The target is a phage tail fiber from Enterobacteriaceae.

Target sequence: MMHLKNIVAGNPKTPDQYQLTKKFGVVWLYDEDGKNWYEEQKNFAADTLKVAYDKSNIIVAINKDASKINPEGRSVVELPDITANRRADVSGRWMYYGEREQIIRRFIHRKNCASK

Starting nanobody, numbered sequentially along the chain: QVQLQESGGGLVQAGGSLRLSCAASGRTSSIDAYGWFRQAPGKEREFVAAIFTIFGITKYVDSVKGRFTISRDNSKNTVYLEMNSLKPEDTAVYYCGALDRATADIDEPSAYDYWGQGTQVTVSS

Predicted structure:
């Protein structure tokens, strides 16, 4: 399962990438390992959920089509399309728990997440 | 290799609508953009619309803006051209093209490596 962490904007790295920025305003996006979001999204399986989460691990986007996700300032993880994962939404009540590679519901009381 | 097959052409009265389909097969995961082009008799092939597979960006020739919509169904490897408010000047053979590299030249026929056989669209007045 693919996982691109902490995706941020960076400079185009090839002449073709530069022209795409110049002509169409493409913003080039790289994960913390320098992997290109647009190239890496081709490696997602078509039948998986792609889940974007913010720096607080709150889920902010879910889609089977990675091209419909805005990954900037976020991390994107590929998860199985099963009932346990489909129950999540973008209400702000759902988090990605990286230590177990799971989607969890936020606590509804004084604390959002008891661990990190 | 990528193979492209257009369908959905036909005869329609001015003001009518058609939806063209372009089914892609083969190594489609390498395709970075699809384009629709058209060629009327005695004219050169001209750009109509294009869609990048990975940027969420479309481009249209000015004469079709607001009337034509390009879209893609990734699950079926199919690109569509929804044509509304058709005019006699839209009459042409419509071709689907594909690019297997990220390039800004999506409106240039010479940039496209793969082509379908075309589908005839005829708009009667």
């Amino acid at each position: 399962m693919m996982h691109l962490k902490n995706i941020v904007a960076g400079n185009p790295k090839t002449p073709d990438q530069y022209q795409l920025t110049k002509k169409f305003g493409v913003v080039w996006l790289y994960d913390e390992d320098g992997k290109n979001w647009y190239e890496e999204q081709k490696n997602f399986a078509a039948d998986t959920l792609k889940v974007a989460y913010d720096k607080s691990n709150i889920i902010v986007a879910i889609n089977k089509d990675a091209s419909k996700i805005n990954p900037e300032g976020r991390s994107v993880v590929e998860l199985p399309d099963i009932t346990a994962n489909r129950r999540a939404d973008v209400s702000g009540r759902w988090m990605y728990y990286g230590e177990r590679e799971q989607i969890i519901r936020r606590f509804i009381h004084r604390k959002n997440c008891a661990s990190k | 290799q990528v193979q492209l097959q257009e369908s959905g052409g036909g005869l329609v009265q001015a003001g009518g609508s058609l939806r063209l389909s372009c089914a892609a097969s083969g190594r489609t995961s390498s395709i970075d953009a699809y384009g629709w082009f058209r060629q009327a008799p005695g004219k050169e092939r001209e750009f109509v619309a294009a869609i990048f597979t990975i940027f969420g960006i479309t481009k249209y020739v000015d004469s079709v803006k607001g009337r034509f919509t390009i879209s893609r169904d990734n699950s079926k490897n199919t690109v569509y051209l929804e044509m509304n408010s058709l005019k006699p000047e839209d009459t042409a053979v419509y071709y689907c093209g594909a690019l297997d590299r990220a390039t800004a030249d999506i409106d240039e026929p010479s940039a496209y490596d793969y082509w379908g056989q075309g589908t005839q669209v005829t708009v009667s007045s």

All structures and binding outcomes here come from computation, not from measurement.

## Trial 1: I57L

Q: How does I57L, in CDR2, change affinity for the target?

A: It probably leaves predicted affinity about the same. Isoleucine rests against target F24, and leucine does likewise. The two are equally large and hydrophobic, so the position of the branch seems to matter little here. The starting design remains the baseline.

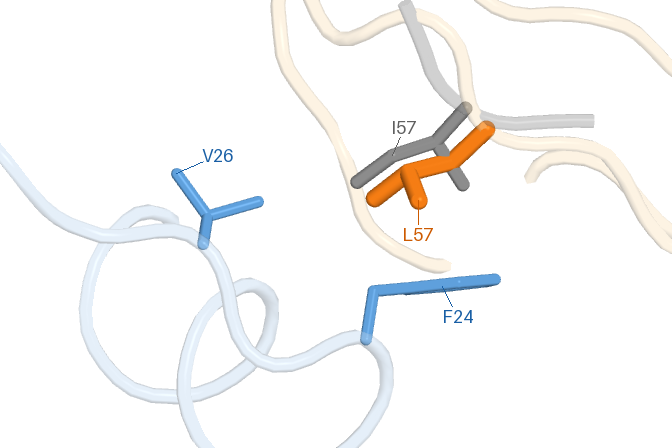
I57L beside target F24 and V26, with the old side chain gray, the new one orange and target residues blue. Here and below, any dashes link polar atoms that lie close in one sampled model; the description keeps to bonds found in a majority of the models.

## Trial 2: F55S

Q: What effect does F55S, in CDR2, have on binding?

A: A very unfavourable one: predicted binding suffers badly. The phenylalanine lies against a hydrophobic patch formed by target L20, V26, W28 and Y38. With serine, the model cannot place the nanobody reliably, presumably because a small polar group cannot cover that surface. We keep F55.

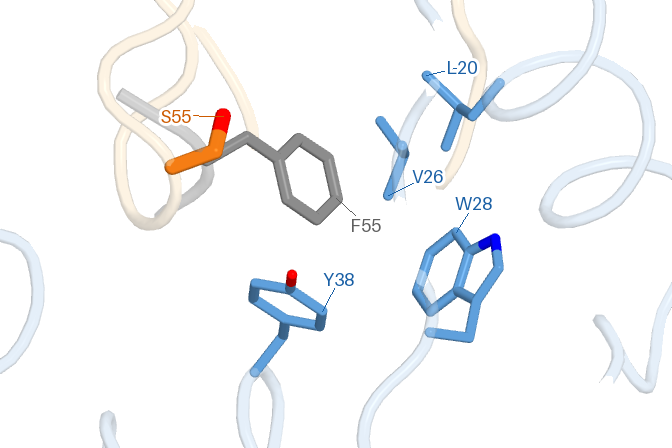
F55S laid onto the earlier design's pose, with target L20, V26, W28 and Y38.

## Trial 3: S29A+I54V

Q: What follows for target engagement from S29A+I54V?

A: The prediction is stronger engagement. In CDR1, residue 29 only grazes target K42, as serine or alanine. In CDR2, valine keeps isoleucine's contacts with target Y38 and Q41. The smaller side chain may fit more comfortably, but this trial cannot separate the mutations. Both enter the baseline.

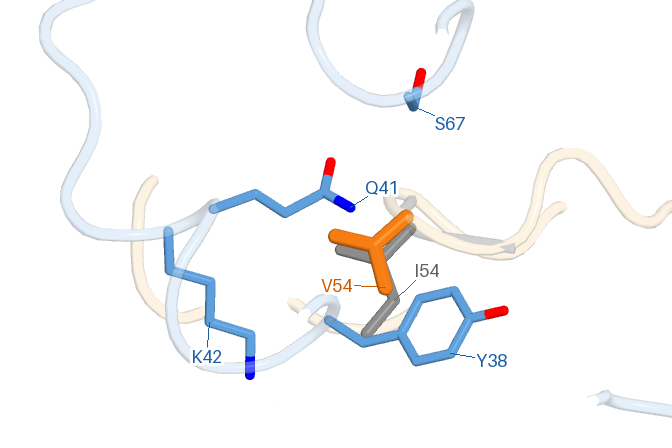
I54V with target Y38, Q41, K42 and S67.

## Trial 4: A104Y+I106M

Q: How does A104Y+I106M, in CDR3, change affinity?

A: It probably lowers it a great deal, by the prediction. In the baseline, A104 nestles against Q19, L20 and F24 on a target helix, and I106 also touches F24. The variant has no dependable docked structure. Tyrosine may be too bulky for alanine's space, though methionine could share the blame. Neither is kept.

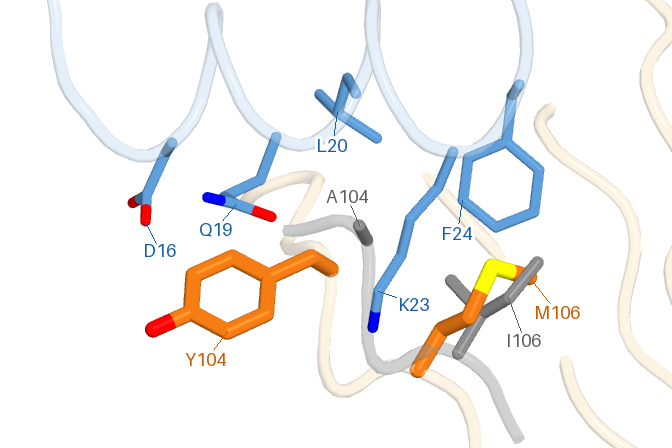
A104Y and I106M with target D16, Q19, L20, K23 and F24.

## Trial 5: K59R+T103N

Q: How would you characterise the effect of K59R+T103N?

A: As strongly unfavourable for predicted binding. K59 in CDR2 leans on target F24, while T103 in CDR3 just brushes target L20. Both mutations look conservative, one preserving charge and the other polarity, yet the modelled placement becomes uncertain. The contacts do not say why, and the baseline stands.

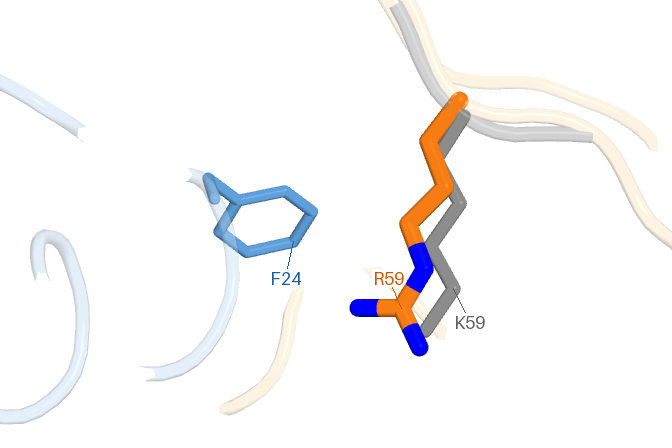
K59R laid onto the earlier design's pose, with target F24.

## Trial 6: G56F+A102L

Q: What do you predict for engagement after G56F+A102L?

A: Engagement is expected to strengthen. In CDR2, glycine had no consistent contact, whereas F56 lies against target S67 and K68. In CDR3, alanine only skimmed target D16 and L20, whereas L102 presses on L20 and W28.

Framework residue R72 also gains a salt bridge to target D65 and a hydrogen bond to S67. Meanwhile, binder F55 leaves target L20 and W28, and binder A104 leaves F24. The broader footprint plausibly outweighs these losses, although neither mutation can be credited alone. Both join the baseline.

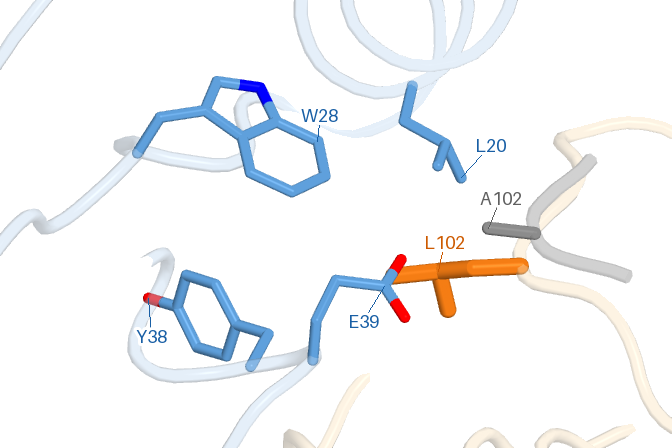
A102L with target L20, W28, Y38 and E39.

## Trial 7: F52N+I57W

Q: How does F52N+I57W, in CDR2, change affinity?

A: Predicted affinity drops sharply. F52 covers target L20 and F24, while asparagine makes no lasting contact. W57 reaches beyond F24 to L20 and V26, and binder R101 and T103 gain polar contacts with target D16. However, binder V54, F56 and K59 lose target Q41, K68 and F24, respectively. Relocating the aromatic bulk seems to disturb the whole loop, so we discard the pair.

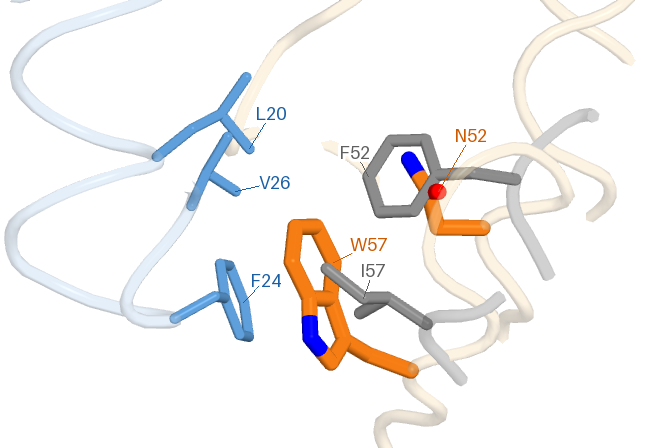
I57W and F52N with target L20, F24 and V26.

## Trial 8: A29D+F56S

Q: What effect does A29D+F56S have on binding?

A: Predicted binding suffers heavily. Binder A29 hardly reaches target K42, and binder F56 rests on target S67 and K68. Aspartate might in principle pair with the lysine, but no trustworthy complex emerges. Losing the ring is a plausible cause, though the added charge may also matter. The baseline is unchanged.

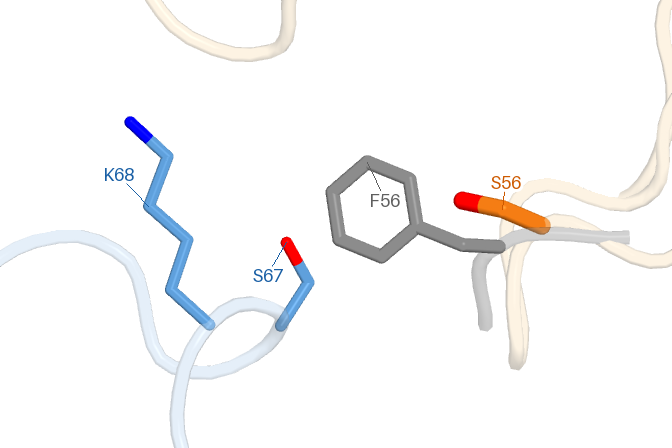
F56S with target S67 and K68.

## Trial 9: V54I

Q: What follows for engagement from V54I?

A: Probably weaker engagement, the model says. In the current baseline, V54 touches target Y38, Q41 and K42, and its backbone hydrogen-bonds to Q41. Isoleucine retains only the side-chain packing with Y38 and Q41.

Elsewhere, target K23 gains a hydrogen bond from the binder's A104 backbone and a salt bridge with D107, but also nears the like-charged K59. This isolated reversal suggests that valine suits a tight site and helped in trial 3. V54 stays.

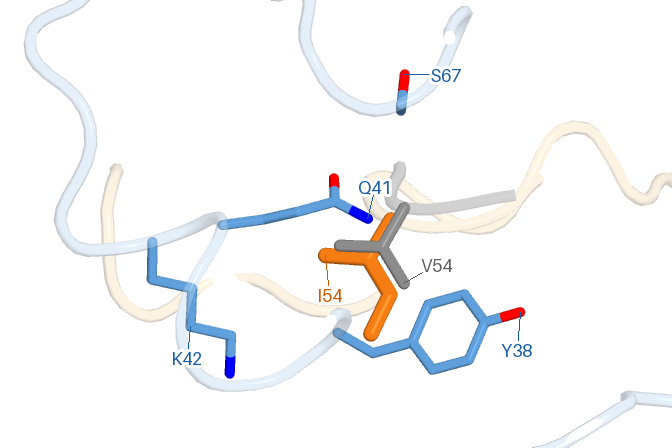
V54I with target Y38, Q41, K42 and S67.

## Trial 10: I106Y

Q: How does I106Y, in CDR3, change affinity?

A: It is expected to lower it greatly. Tyrosine touches target F24 just as isoleucine does, and binder T103 gains a hydrogen bond to target D16. But binder R72 loses its bonds to target D65 and S67. Perhaps the larger ring tilts the nanobody, at the expense of another part of the interface. We retain I106.

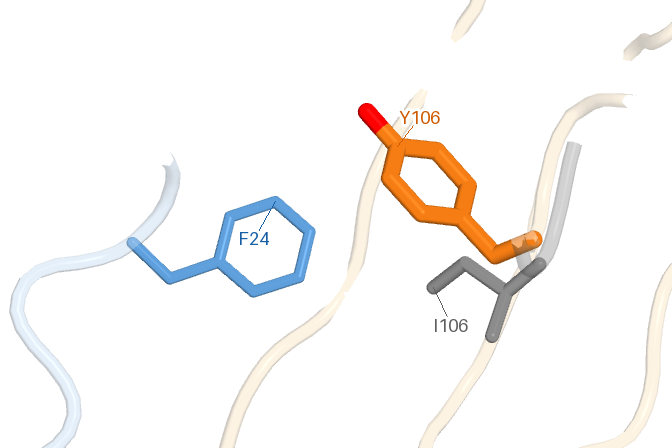
I106Y with target F24.

## Trial 11: F55L

Q: How would you characterise the effect of F55L?

A: As unfavourable for predicted binding. Leucine preserves the contacts with target V26 and Y38, yet binder R72 again parts from target D65 and S67. Binder L102 now touches target E39, and binder D32 comes near that same negative charge. Leucine costs less than serine did, suggesting that hydrophobicity helps but the ring fits better. F55 stays.

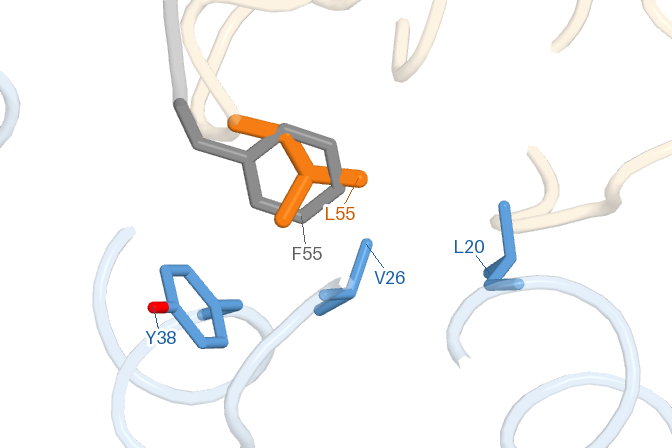
F55L with target L20, V26 and Y38.

## Trial 12: L102I

Q: What do you predict for engagement after L102I?

A: Modelled engagement weakens. Leucine reaches target L20 and W28, whereas isoleucine meets E39 instead, although binder F55 regains W28. Branching closer to the backbone may keep the side chain from reaching the hydrophobic patch. A swap between these isomers was harmless at position 57, but here we keep leucine.

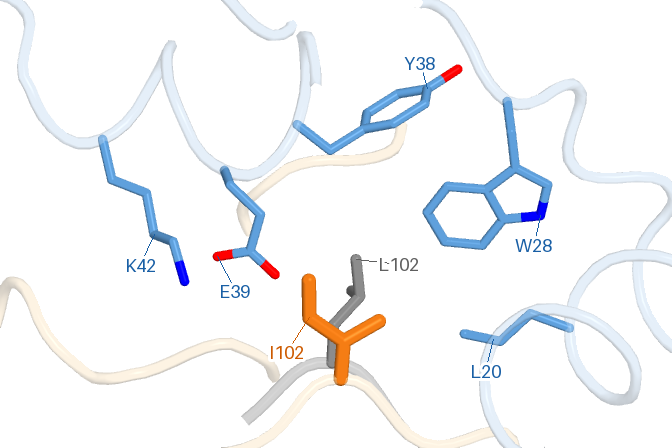
L102I with target L20, W28, Y38, E39 and K42.

## Trial 13: K59M

Q: How does K59M, in CDR2, change affinity?

A: Computed affinity falls. Methionine keeps lysine's contact with target F24 and adds K23, which also bonds to binder A104 and D107. Binder F55 recovers target W28. Against these gains, binder R72 loses target D65 and S67. Removing a positive charge near K23 may draw the nanobody toward that side and away from the other. K59 remains.

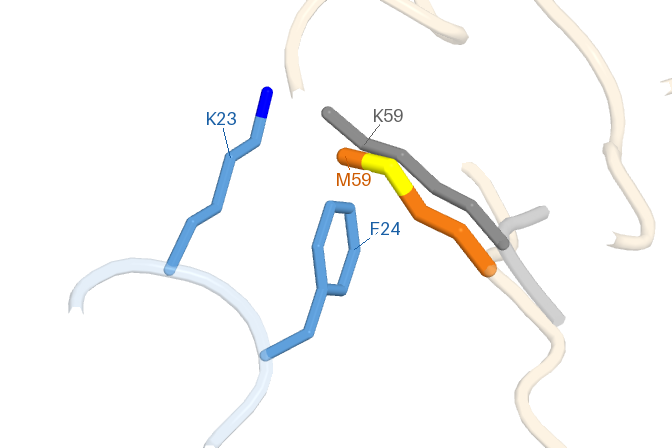
K59M with target K23 and F24.

## Trial 14: F55Y+F56L

Q: What effect does F55Y+F56L, in CDR2, have on binding?

A: A strongly unfavourable one, in the prediction. Y55 still meets target V26 and Y38, but L56 only grazes S67, where phenylalanine lay against both S67 and K68. The cost could come from the reduced reach, from a hydroxyl in hydrophobic surroundings, or from both. We keep both phenylalanines.

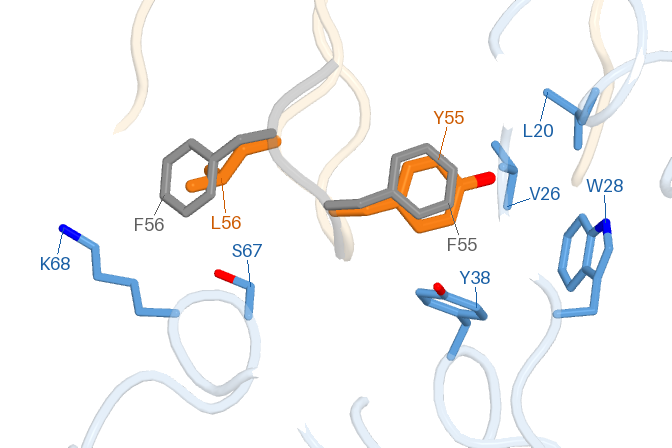
F55Y and F56L with target L20, V26, W28, Y38, S67 and K68.

## Trial 15: F52I

Q: What follows for engagement from F52I?

A: Weaker engagement is predicted. Isoleucine scarcely reaches target L20 and F24, which the ring covered. As in trial 7, binder V54, F56 and K59 lose contacts while R101 and T103 find target D16, and this time F55 also picks up target W28. The recurring pattern suggests that F52 helps seat all of CDR2. It stays in the baseline.

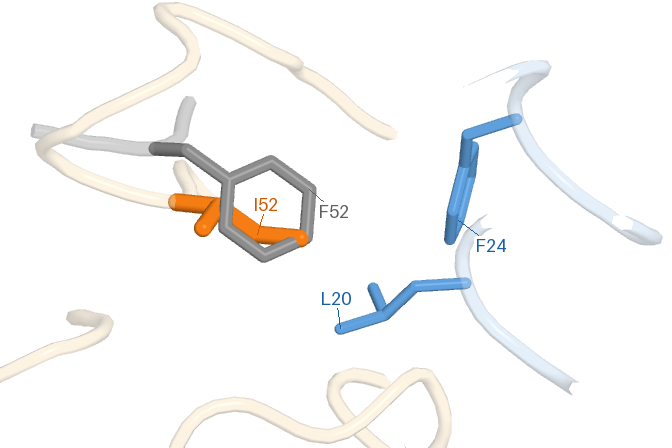
F52I with target L20 and F24.

## Trial 16: D32R

Q: How does D32R, in CDR1, change affinity?

A: It probably raises predicted affinity. Aspartate forms a salt bridge with target K42. Arginine instead forms one with target E39 and hydrogen-bonds to its backbone, while still lying against K42. Like charges now sit close together there, and also between binder K59 and target K23. The long side chain's hold on E39 apparently outweighs the repulsion. R32 enters the baseline.

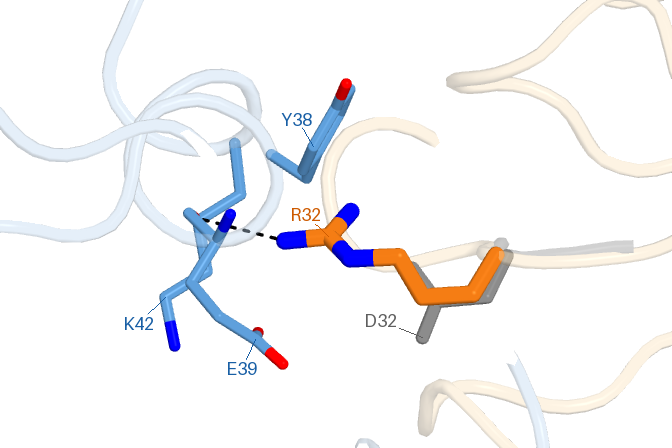
D32R with target Y38, E39 and K42.

## Trial 17: L102F

Q: How would you characterise the effect of L102F?

A: As neutral: predicted binding is essentially unaltered. In this baseline, leucine touches target W28 and E39. Phenylalanine touches L20, Y38 and E39, leaving W28 to binder F55. The site seems to accept either hydrophobic side chain when it branches further from the backbone than isoleucine does. We keep L102.

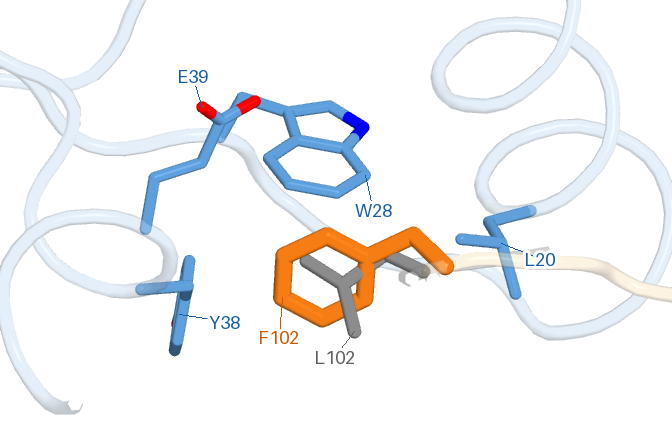
L102F with target L20, W28, Y38 and E39.

## The resulting design

The best design is the baseline from trial 16, carrying S29A+D32R+I54V+G56F+A102L. It has a confidently modelled interface and is predicted to bind far better than the starting nanobody.

Final sequence: QVQLQESGGGLVQAGGSLRLSCAASGRTASIRAYGWFRQAPGKEREFVAAIFTVFFITKYVDSVKGRFTISRDNSKNTVYLEMNSLKPEDTAVYYCGALDRLTADIDEPSAYDYWGQGTQVTVSS

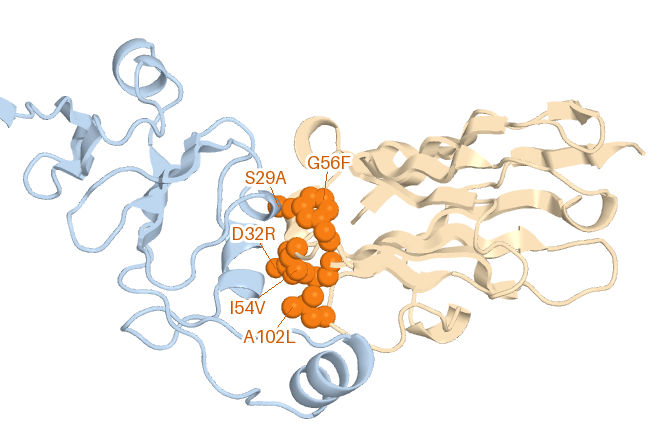
The final complex, with the target pale blue, the binder pale orange and side chains that differ from the start as orange spheres.

## What this target wants

The predictions favor hydrophobic cover for target L20, F24, V26, W28 and Y38. On the binder, that means phenylalanine at 52 and 55, isoleucine or leucine at 57, and leucine or phenylalanine at 102. Compact side chains are favored nearby: valine at 54, isoleucine at 106 and perhaps alanine at 104. Phenylalanine at 56, by target K68, also appears useful, although it was never changed alone.

Around this core, the predictions favor binder R32 paired with target E39, lysine at 59 against target F24, and framework R72 bonded to target D65 and S67. Binder N74 also hydrogen-bonds to those last two residues.

They argue against shrinking the CDR2 aromatics or making them polar, against isoleucine at 54 or 102, and against tyrosine at 106. New bonds to target D16 or K23 did not rescue variants that lost contacts elsewhere, so judge each mutation by what happens across the whole interface.